# Design review: a minibinder for ribosomal protein uL11c

Target, large ribosomal subunit protein uL11c: MILKILTIIKLELIAGKATPMPPIGPALGQYGLDISKFCKEYNNQTSTQSNTVIPVEITIFENRTFSFILKTPPTSQLLLKAAKIIKGSSEPNQKVVGSISHETLNKIVLVKLLDLNTKNLNSAYNIILGTAKNMGITVLD

Starting binder: SMPEQVLDIFEKLEPHEKRRFMHKLVNNPKRPFARNLLEQVGALSAEEFRSFMERMFEVAKDDPGLMYRLQRFVRQLEGYANPEQRRILREIFQ

Predicted complex (target, then binder):
Amino acid sequence: MILKILTIIKLELIAGKATPMPPIGPALGQYGLDISKFCKEYNNQTSTQSNTVIPVEITIFENRTFSFILKTPPTSQLLLKAAKIIKGSSEPNQKVVGSISHETLNKIVLVKLLDLNTKNLNSAYNIILGTAKNMGITVLD
Amino acid sequence: SMPEQVLDIFEKLEPHEKRRFMHKLVNNPKRPFARNLLEQVGALSAEEFRSFMERMFEVAKDDPGLMYRLQRFVRQLEGYANPEQRRILREIFQ
């Protein structure tokens, strides 16, 4: 059986701190959803990302069930987090400020792949590698 | 092959990253990469095709929203699938 989508709701929530209070309660309550279930699942999925705002897209189906997906961060943010640095280089051609492994770069490439206007993995890899280079991040084998 | 390279990287992702990638893939079938992937999945052997689709099913099986969207994506994939691949899809998604 295929469930039809009733509506899609977008909220900006603090990781790990979803509660039935506004804005979640009023936004979801009007559709009769299990608000406590949503809060528990959101907090479980975001528990490792405390004190950041993680936007969520909530899909509500006609039978009053839901699913949600967390938004993917920008490429630069993913690279900074992976390299464990706060910001990129102001002079990237002269100074390297961080490094990441090939494996980590490939994961970022796959995560961002469908946001890029490329049709193959190698092209996407080169685009993301270029972004890392512009930030002063190198790739170590 | 590109589908195998994609799976190799995909297997190393965290669970929420796997779900995010699949969500993007099934909701954006006309993006250049998604169309290229669909064509190359259509060229896979029966064994490779089954493995690829079973992995997608495993990620979605406990997420009704993702499963709903994956089943719609599978119908589009049938346009690239040969008869044996269509049989495999029915076995996995039925």
């Amino acid at each position: 059986m295929i469930l039809k989508i009733l509506t899609i709701i977008k909220l900006e929530l603090i990781a790990g701190k979803a509660t039935p209070m506004p804005p979640i309660g009023p936004a979801l309550g009007q559709y009769g959803l299990d608000i406590s279930k949503f809060c528990k699942e959101y907090n479980n999925q975001t528990s490792t990302q405390s004190n950041t705002v993680i936007p969520v897209e909530i899909t509500i189906f006609e039978n009053r069930t839901f699913s949600f997906i967390l938004k993917t961060p920008p490429t630069s943010q993913l690279l900074l987090k992976a390299a464990k640095i706060i910001k990129g280089s102001s002079e990237p051609n002269q100074k390297v400020v961080g490094s990441i492994s090939h494996e980590t770069l490939n994961k970022i490439v796959l995560v961002k792949l469908l946001d890029l206007n490329t049709k193959n993995l190698n092209s996407a890899y080169n685009i993301i590698l270029g972004t890392a280079k512009n930030m002063g991040i190198t790739v170590l084998d | 092959s590109m589908p195998e390279q994609v799976l190799d990287i995909f297997e190393k992702l965290e669970p929420h990253e796997k779900r995010r990638f699949m969500h993007k893939l099934v909701n954006n079938p006309k993006r250049p990469f998604a169309r290229n992937l669909l064509e190359q999945v259509g060229a896979l052997s029966a064994e490779e095709f089954r493995s690829f689709m079973e992995r997608m099913f495993e990620v979605a099986k406990d997420d009704p929203g993702l499963m709903y969207r994956l089943q719609r994506f599978v119908r589009q994939l049938e346009g690239y699938a040969n008869p044996e691949q269509r049989r495999i899809l029915r076995e996995i998604f039925q």

All structures and binding effects here are model predictions, so experiments might show something different.

## Helix 2 and the loop before it

Trial 1 makes His16→Gln and Leu25→Phe on the binder: predicted binding is up against the starting design. In helix 2, His16 has no lasting contact, whereas Gln16 hydrogen-bonds to target Gln45 and the backbone of Phe68 and Leu70, and rests against Ile69. Its amide can both donate and accept hydrogen bonds, which suits an exposed strand edge. Phe25 only grazes target Leu114, where Leu25 packs, so glutamine seems the likelier contributor, though neither substitution is tested alone. Both carry forward in the new incumbent, the best design so far.

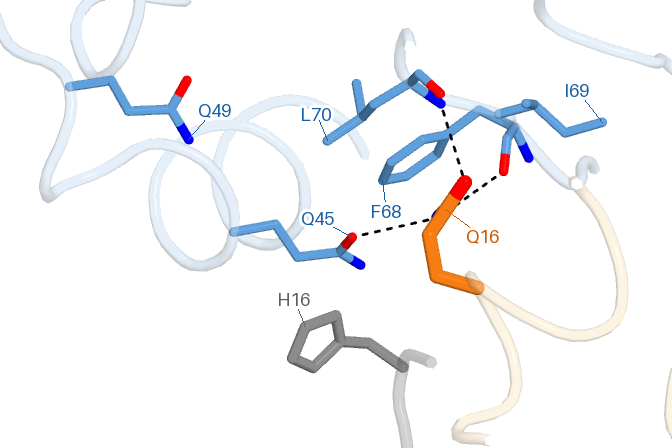
His16→Gln, with the old side chain gray, the new one orange, and target Gln45, Gln49, Phe68, Ile69 and Leu70 blue. Throughout, dashed lines are the polar contacts of just the one model drawn; the text counts only contacts that most of the models share.

In trial 2, due to Gln16→Ala and His23→Tyr, the modelled interaction is undermined, and the incumbent stays. Alanine has no polar side chain and gives up glutamine's hydrogen bonds, while binder Arg19 loses target Ser67 and Ile69. Tyr23 lies against target Ile69 as histidine does, so the contacts point toward position 16.

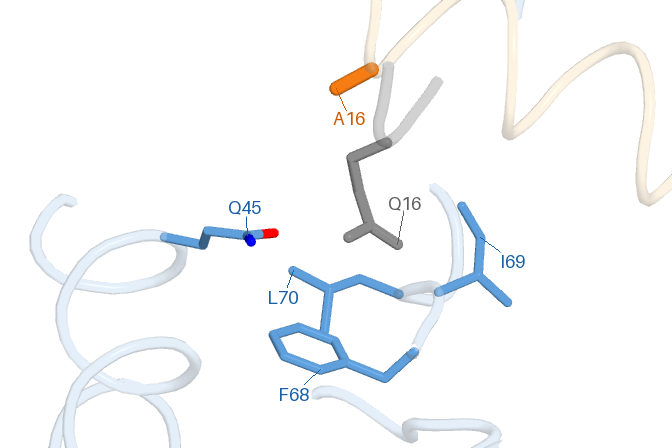
Gln16→Ala beside target Gln45, Phe68, Ile69 and Leu70.

Swapping in Leu13→Arg and Phe93→Tyr in trial 3 is predicted to leave a far weaker binder. Loop residue Leu13 sits against target Lys107 and Leu110, while Phe93 in helix 6 only brushes target Ile2. The variant cannot be placed reliably, so its contacts are unknown, but a positive charge beside a lysine and a leucine is a plausible liability. Neither substitution is kept.

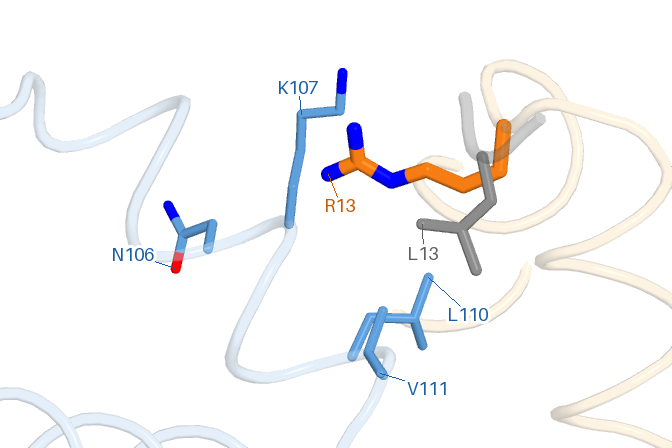
Leu13→Arg beside target Asn106, Lys107, Leu110 and Val111.

## Helices 2 and 5 along the target's strands

Trial 4's Glu17→Gln and Pro64→Ile are expected to strengthen the complex. Both positions keep their target partners: Val111 for residue 17, and Leu3 and Phe61 for residue 64 in helix 5. Isoleucine offers that hydrophobic pair more nonpolar surface than proline and may seat the helix better. Elsewhere, binder Met67 reaches target Leu3, binder Gln16 settles against target Phe68, and binder Lys12 gains a salt bridge to target Glu103, although binder Arg69 loses one to target Glu57. This variant becomes the incumbent.

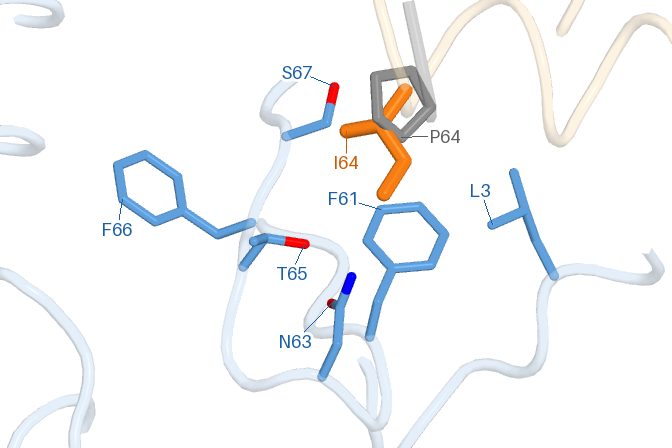
Pro64→Ile among target Leu3, Phe61, Asn63, Thr65, Phe66 and Ser67.

In trial 5, Arg69→Tyr and Arg75→Glu, compared with the incumbent, produce roughly equivalent predicted binding. Tyr69 trades a hydrogen bond to target Thr59 for glancing contact with Thr59 and Ile69, and Glu75 loses a marginal touch on target Ile2. Neither helix 5 arginine appears essential. The incumbent stands.

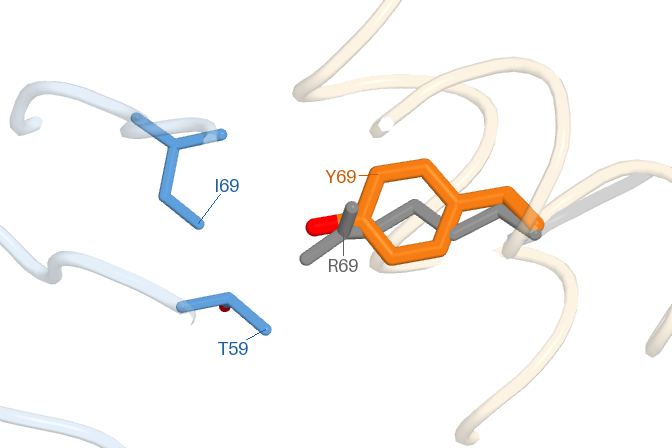
Arg69→Tyr near target Thr59 and Ile69.

Trial 6 puts Gly65→Met and Tyr68→Leu on the binder: computed binding is sharply down, and both are dropped. Met65 adds packing against target Phe61 and Ser67. However, Tyr68 spans target Leu3, Ile5 and Phe61, while the smaller Leu68 scarcely reaches Leu3. Binder Gln16 and Arg19 also lose hydrogen bonds to the target backbone. The missing ring, crowding by methionine, or both could be responsible.

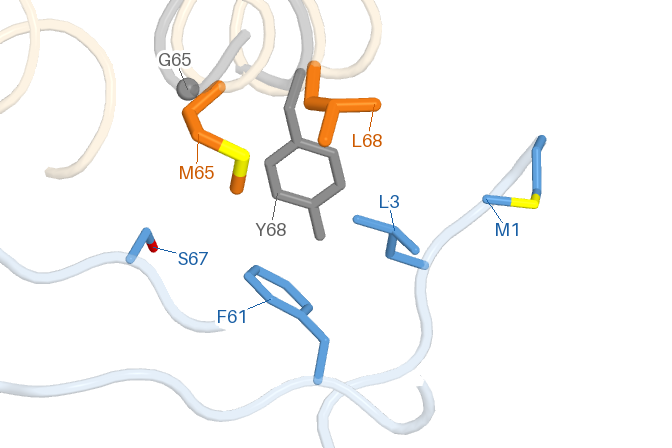
Tyr68→Leu and Gly65→Met near target Met1, Leu3, Phe61 and Ser67, with the old binder laid onto the new pose.

With Gln16→His and Ile64→Pro in trial 7, the predicted interaction is undermined, so the incumbent is retained. Both restore starting residues. His16 touches target Gln45 but lacks glutamine's bonds to the strand. Pro64 still meets target Leu3 and Phe61, yet binder Tyr68 loses both, suggesting that position 64 may influence how the ring one turn away sits.

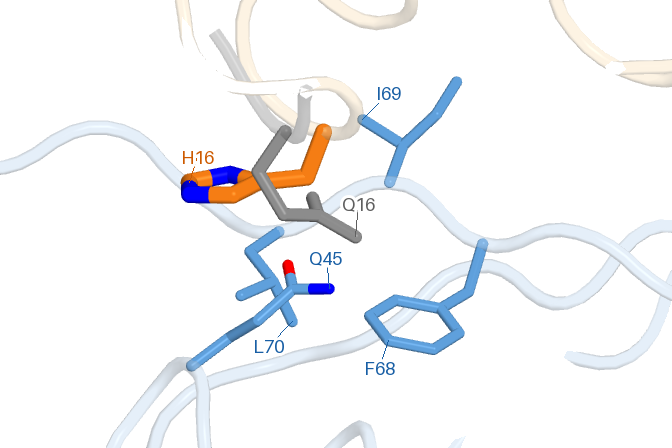
Gln16→His beside target Gln45, Phe68, Ile69 and Leu70.

## Around the target's helix and adjoining loop

Swapping in Leu13→Ala and Pro32→Asn in trial 8 is expected to leave an about equally good binder. Ala13 keeps only faint contact with target Lys107 and Leu110, and Asn32 in helix 3 leans on target Lys119 as proline does. Leucine's bulk thus seems dispensable, which argues against lost packing as the explanation for trial 3. The incumbent is unchanged.

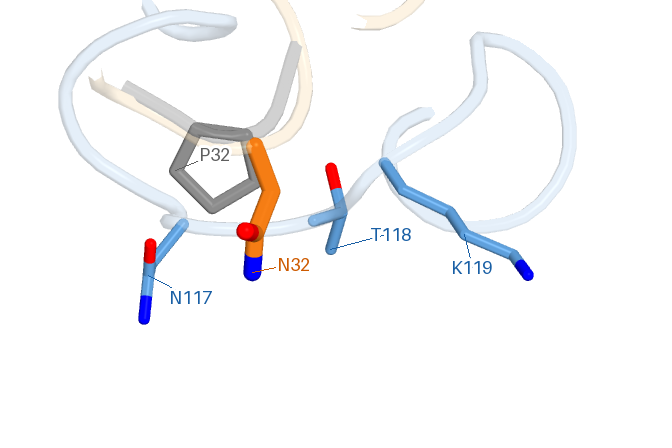
Pro32→Asn beside target Asn117, Thr118 and Lys119.

Trial 9's Ile9→Leu and Leu13→Ile are predicted to leave the complex about as stable, and are not adopted. In helix 1, Leu9 holds target Asn106 and Leu110 but releases Lys107 and Leu121. Ile13 keeps leucine's partners, and binder Arg20 gains hydrogen bonds to target Leu70 and Thr72. Either this patch tolerates reshaped aliphatic side chains, or the gains offset the losses.

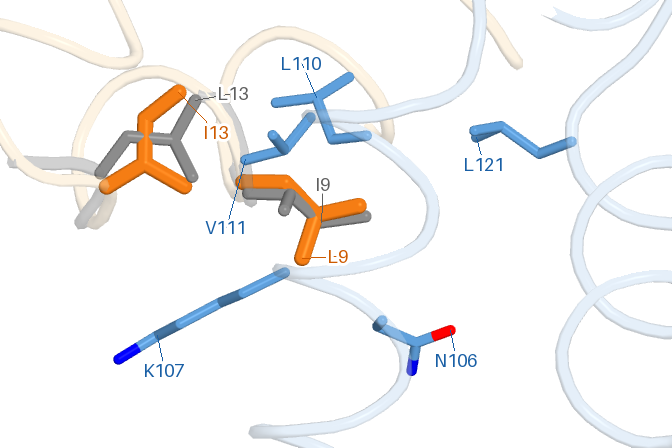
Ile9→Leu and Leu13→Ile with target Asn106, Lys107, Leu110, Val111 and Leu121.

In trial 10, Gln17→Glu and Arg75→Lys produce modelled binding comparable to that of the incumbent, which stays. Residue 17 rests on target Val111 whether charged or neutral, and Lys75 loses arginine's slight contact with target Ile2. Tolerance of glutamate hints that Ile64 matters more in trial 4, although the accompanying lysine prevents a clean separation.

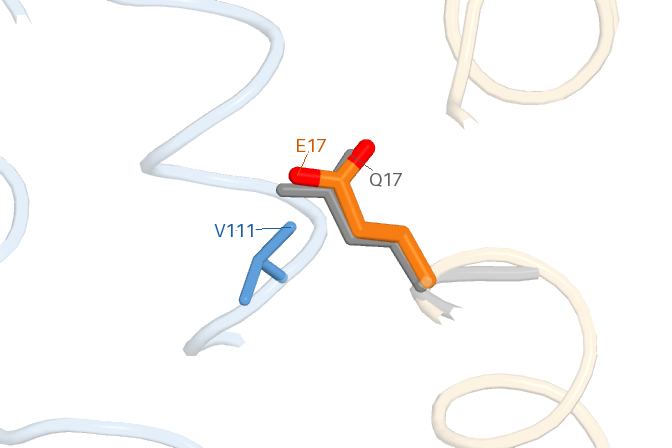
Gln17→Glu next to target Val111.

## Across the helical and strand surfaces

Trial 11 makes Val6→Ser and His23→Ile: predicted binding is far down against the incumbent, and both are discarded. Val6 in helix 1 skims target Leu110 and Leu121, and His23 lies on target Ile69. No dependable arrangement emerges for the variant, so contacts cannot explain the loss. A polar serine might disturb the hydrophobic face of helix 1, or branched isoleucine might fit poorly against the strand.

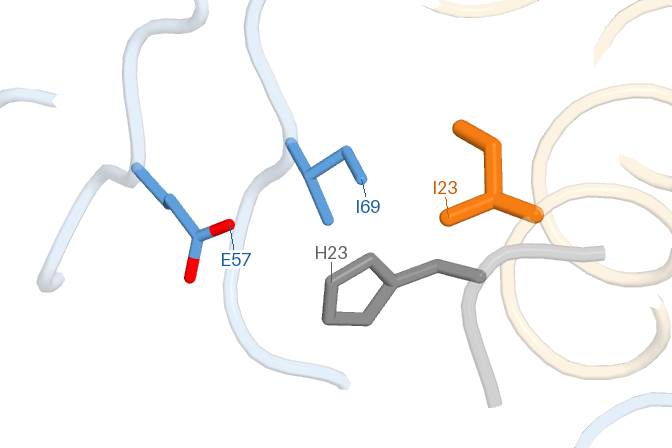
His23→Ile near target Glu57 and Ile69, with the variant laid onto the earlier design's pose.

Due to Gln5→Arg and Tyr68→Leu in trial 12, the computed interaction is severely undermined, and the incumbent holds. The variant's position on the target is uncertain. In the incumbent, Gln5 in helix 1 hardly meets target Leu121, whereas Tyr68 covers a hydrophobic patch. Leu68 has now fared badly alongside two different substitutions, which strengthens the inference that the aromatic ring matters.

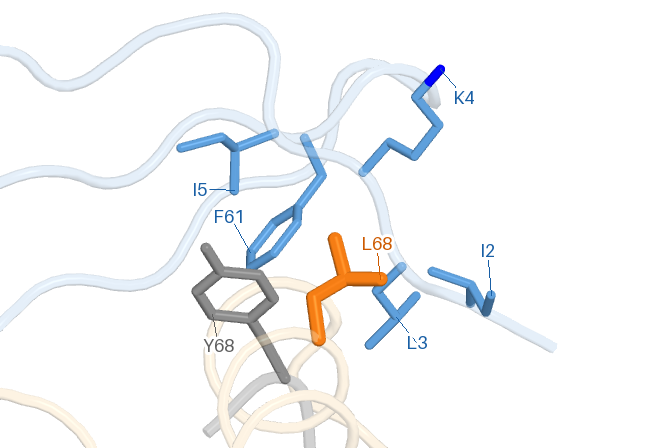
Tyr68→Leu near target Ile2, Leu3, Lys4, Ile5 and Phe61, with the variant laid onto the earlier design's pose.

Swapping in Gln5→Val and Arg19→Phe in trial 13 is predicted to leave a much weaker binder, so neither is kept. Residue 5 remains at the fringe of target Leu121. Arg19 hydrogen-bonds to the backbone of target Phe68, but Phe19 has no side-chain donor and only brushes Phe68 and Ile69. Binder Gln16 also loses its bond to target Leu70, consistent with helix 2 losing its hold on the strand.

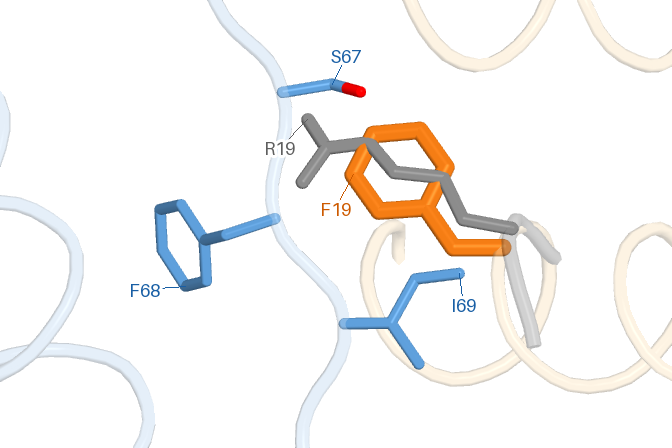
Arg19→Phe beside target Ser67, Phe68 and Ile69.

Trial 14's Leu13→Lys and Phe21→Leu are expected to weaken the complex greatly, and are set aside. There is no trustworthy bound structure to inspect. As in trial 3, a positive residue replaces the leucine beside target Lys107, so repulsion fits, given that neutral alanine and isoleucine are tolerated. Removing the Phe21 ring from target Leu110 and Leu114 could also be costly.

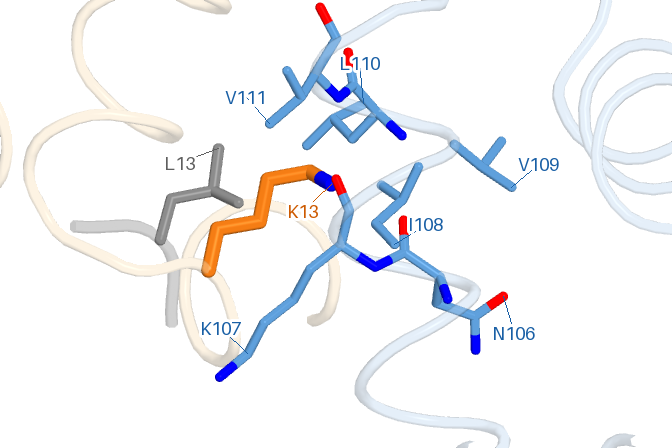
Leu13→Lys near target Asn106 through Val111, with the variant laid onto the earlier design's pose.

In trial 15, Ile9→Met and Gln16→Lys, compared with the incumbent, produce far looser predicted binding. Met9 keeps target Asn106, Leu110 and Leu121, losing only Lys107. Lys16 touches target Gln45 but makes no backbone hydrogen bonds, perhaps because it is longer than glutamine and can only donate. The binder's Arg19 hydrogen bond and Lys12 salt bridge also disappear. The incumbent stays.

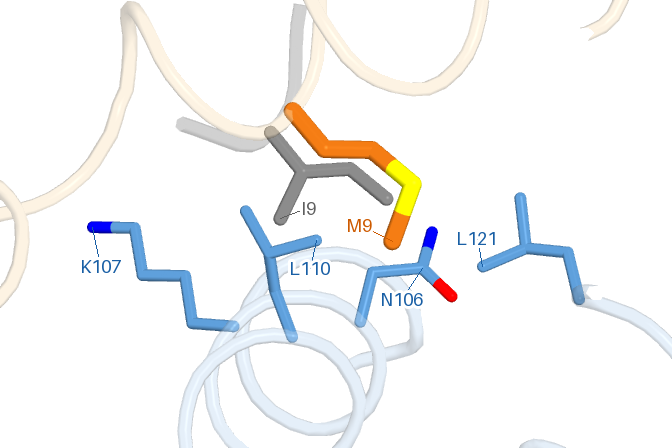
Ile9→Met among target Asn106, Lys107, Leu110 and Leu121.

Trial 16 places Arg20→Pro and Phe33→Tyr on the binder: modelled binding is steeply down, and neither carries forward. Tyr33 in helix 3 keeps most of phenylalanine's contacts, including the backbone hydrogen bond with target Thr118, but exchanges Leu114 for Leu121. Pro20 still touches target Ile69. Because proline lacks a backbone NH, it may distort helix 2, which would fit binder Gln16 losing its bond to target Phe68 and binder Lys24 approaching the like-charged target Lys112.

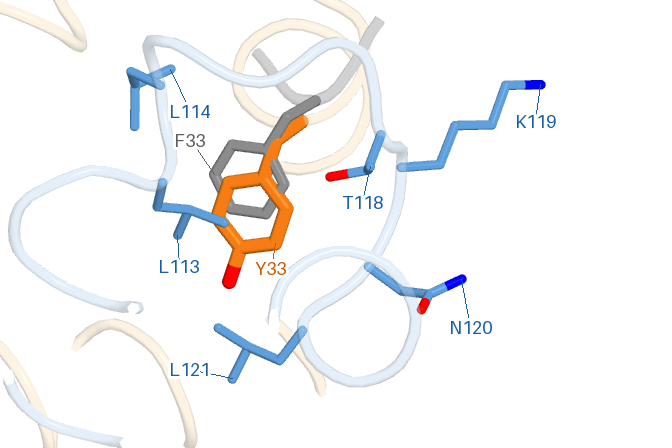
Phe33→Tyr among target Leu113, Leu114, Thr118, Lys119, Asn120 and Leu121.

## The whole interface

The best design is that of trial 4, carrying His16→Gln, Glu17→Gln, Leu25→Phe and Pro64→Ile. It is predicted to bind far better than the start, with a confidently modelled interface.

Its sequence: SMPEQVLDIFEKLEPQQKRRFMHKFVNNPKRPFARNLLEQVGALSAEEFRSFMERMFEVAKDDIGLMYRLQRFVRQLEGYANPEQRRILREIFQ

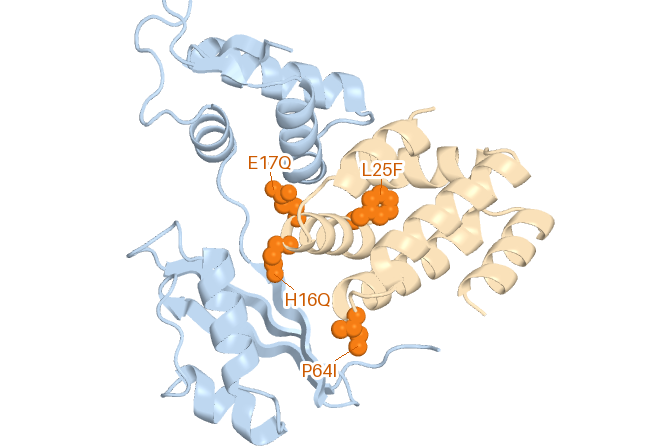
The final complex, with the target pale blue, the binder pale orange and side chains that differ from the start as orange spheres.

Since every trial pairs two substitutions, preferences at single positions remain inferences. Along the target's Phe68–Leu70 strand, the predictions favor side chains that hydrogen-bond to backbone: glutamine at binder position 16 and arginine at 19. Over target Leu3, Ile5 and Phe61, they favor a large aromatic at binder position 68, supported by isoleucine at 64.

Against target Leu110, Leu113 and Leu114, the favored binder offers aliphatic residues at 9 and 13 and phenylalanines at 21 and 33. Binder positions 17, 32, 69 and 75 appear more permissive. The predictions argue against positive charge at 13, alanine, histidine or lysine at 16, phenylalanine at 19, proline within helix 2, and leucine at 68.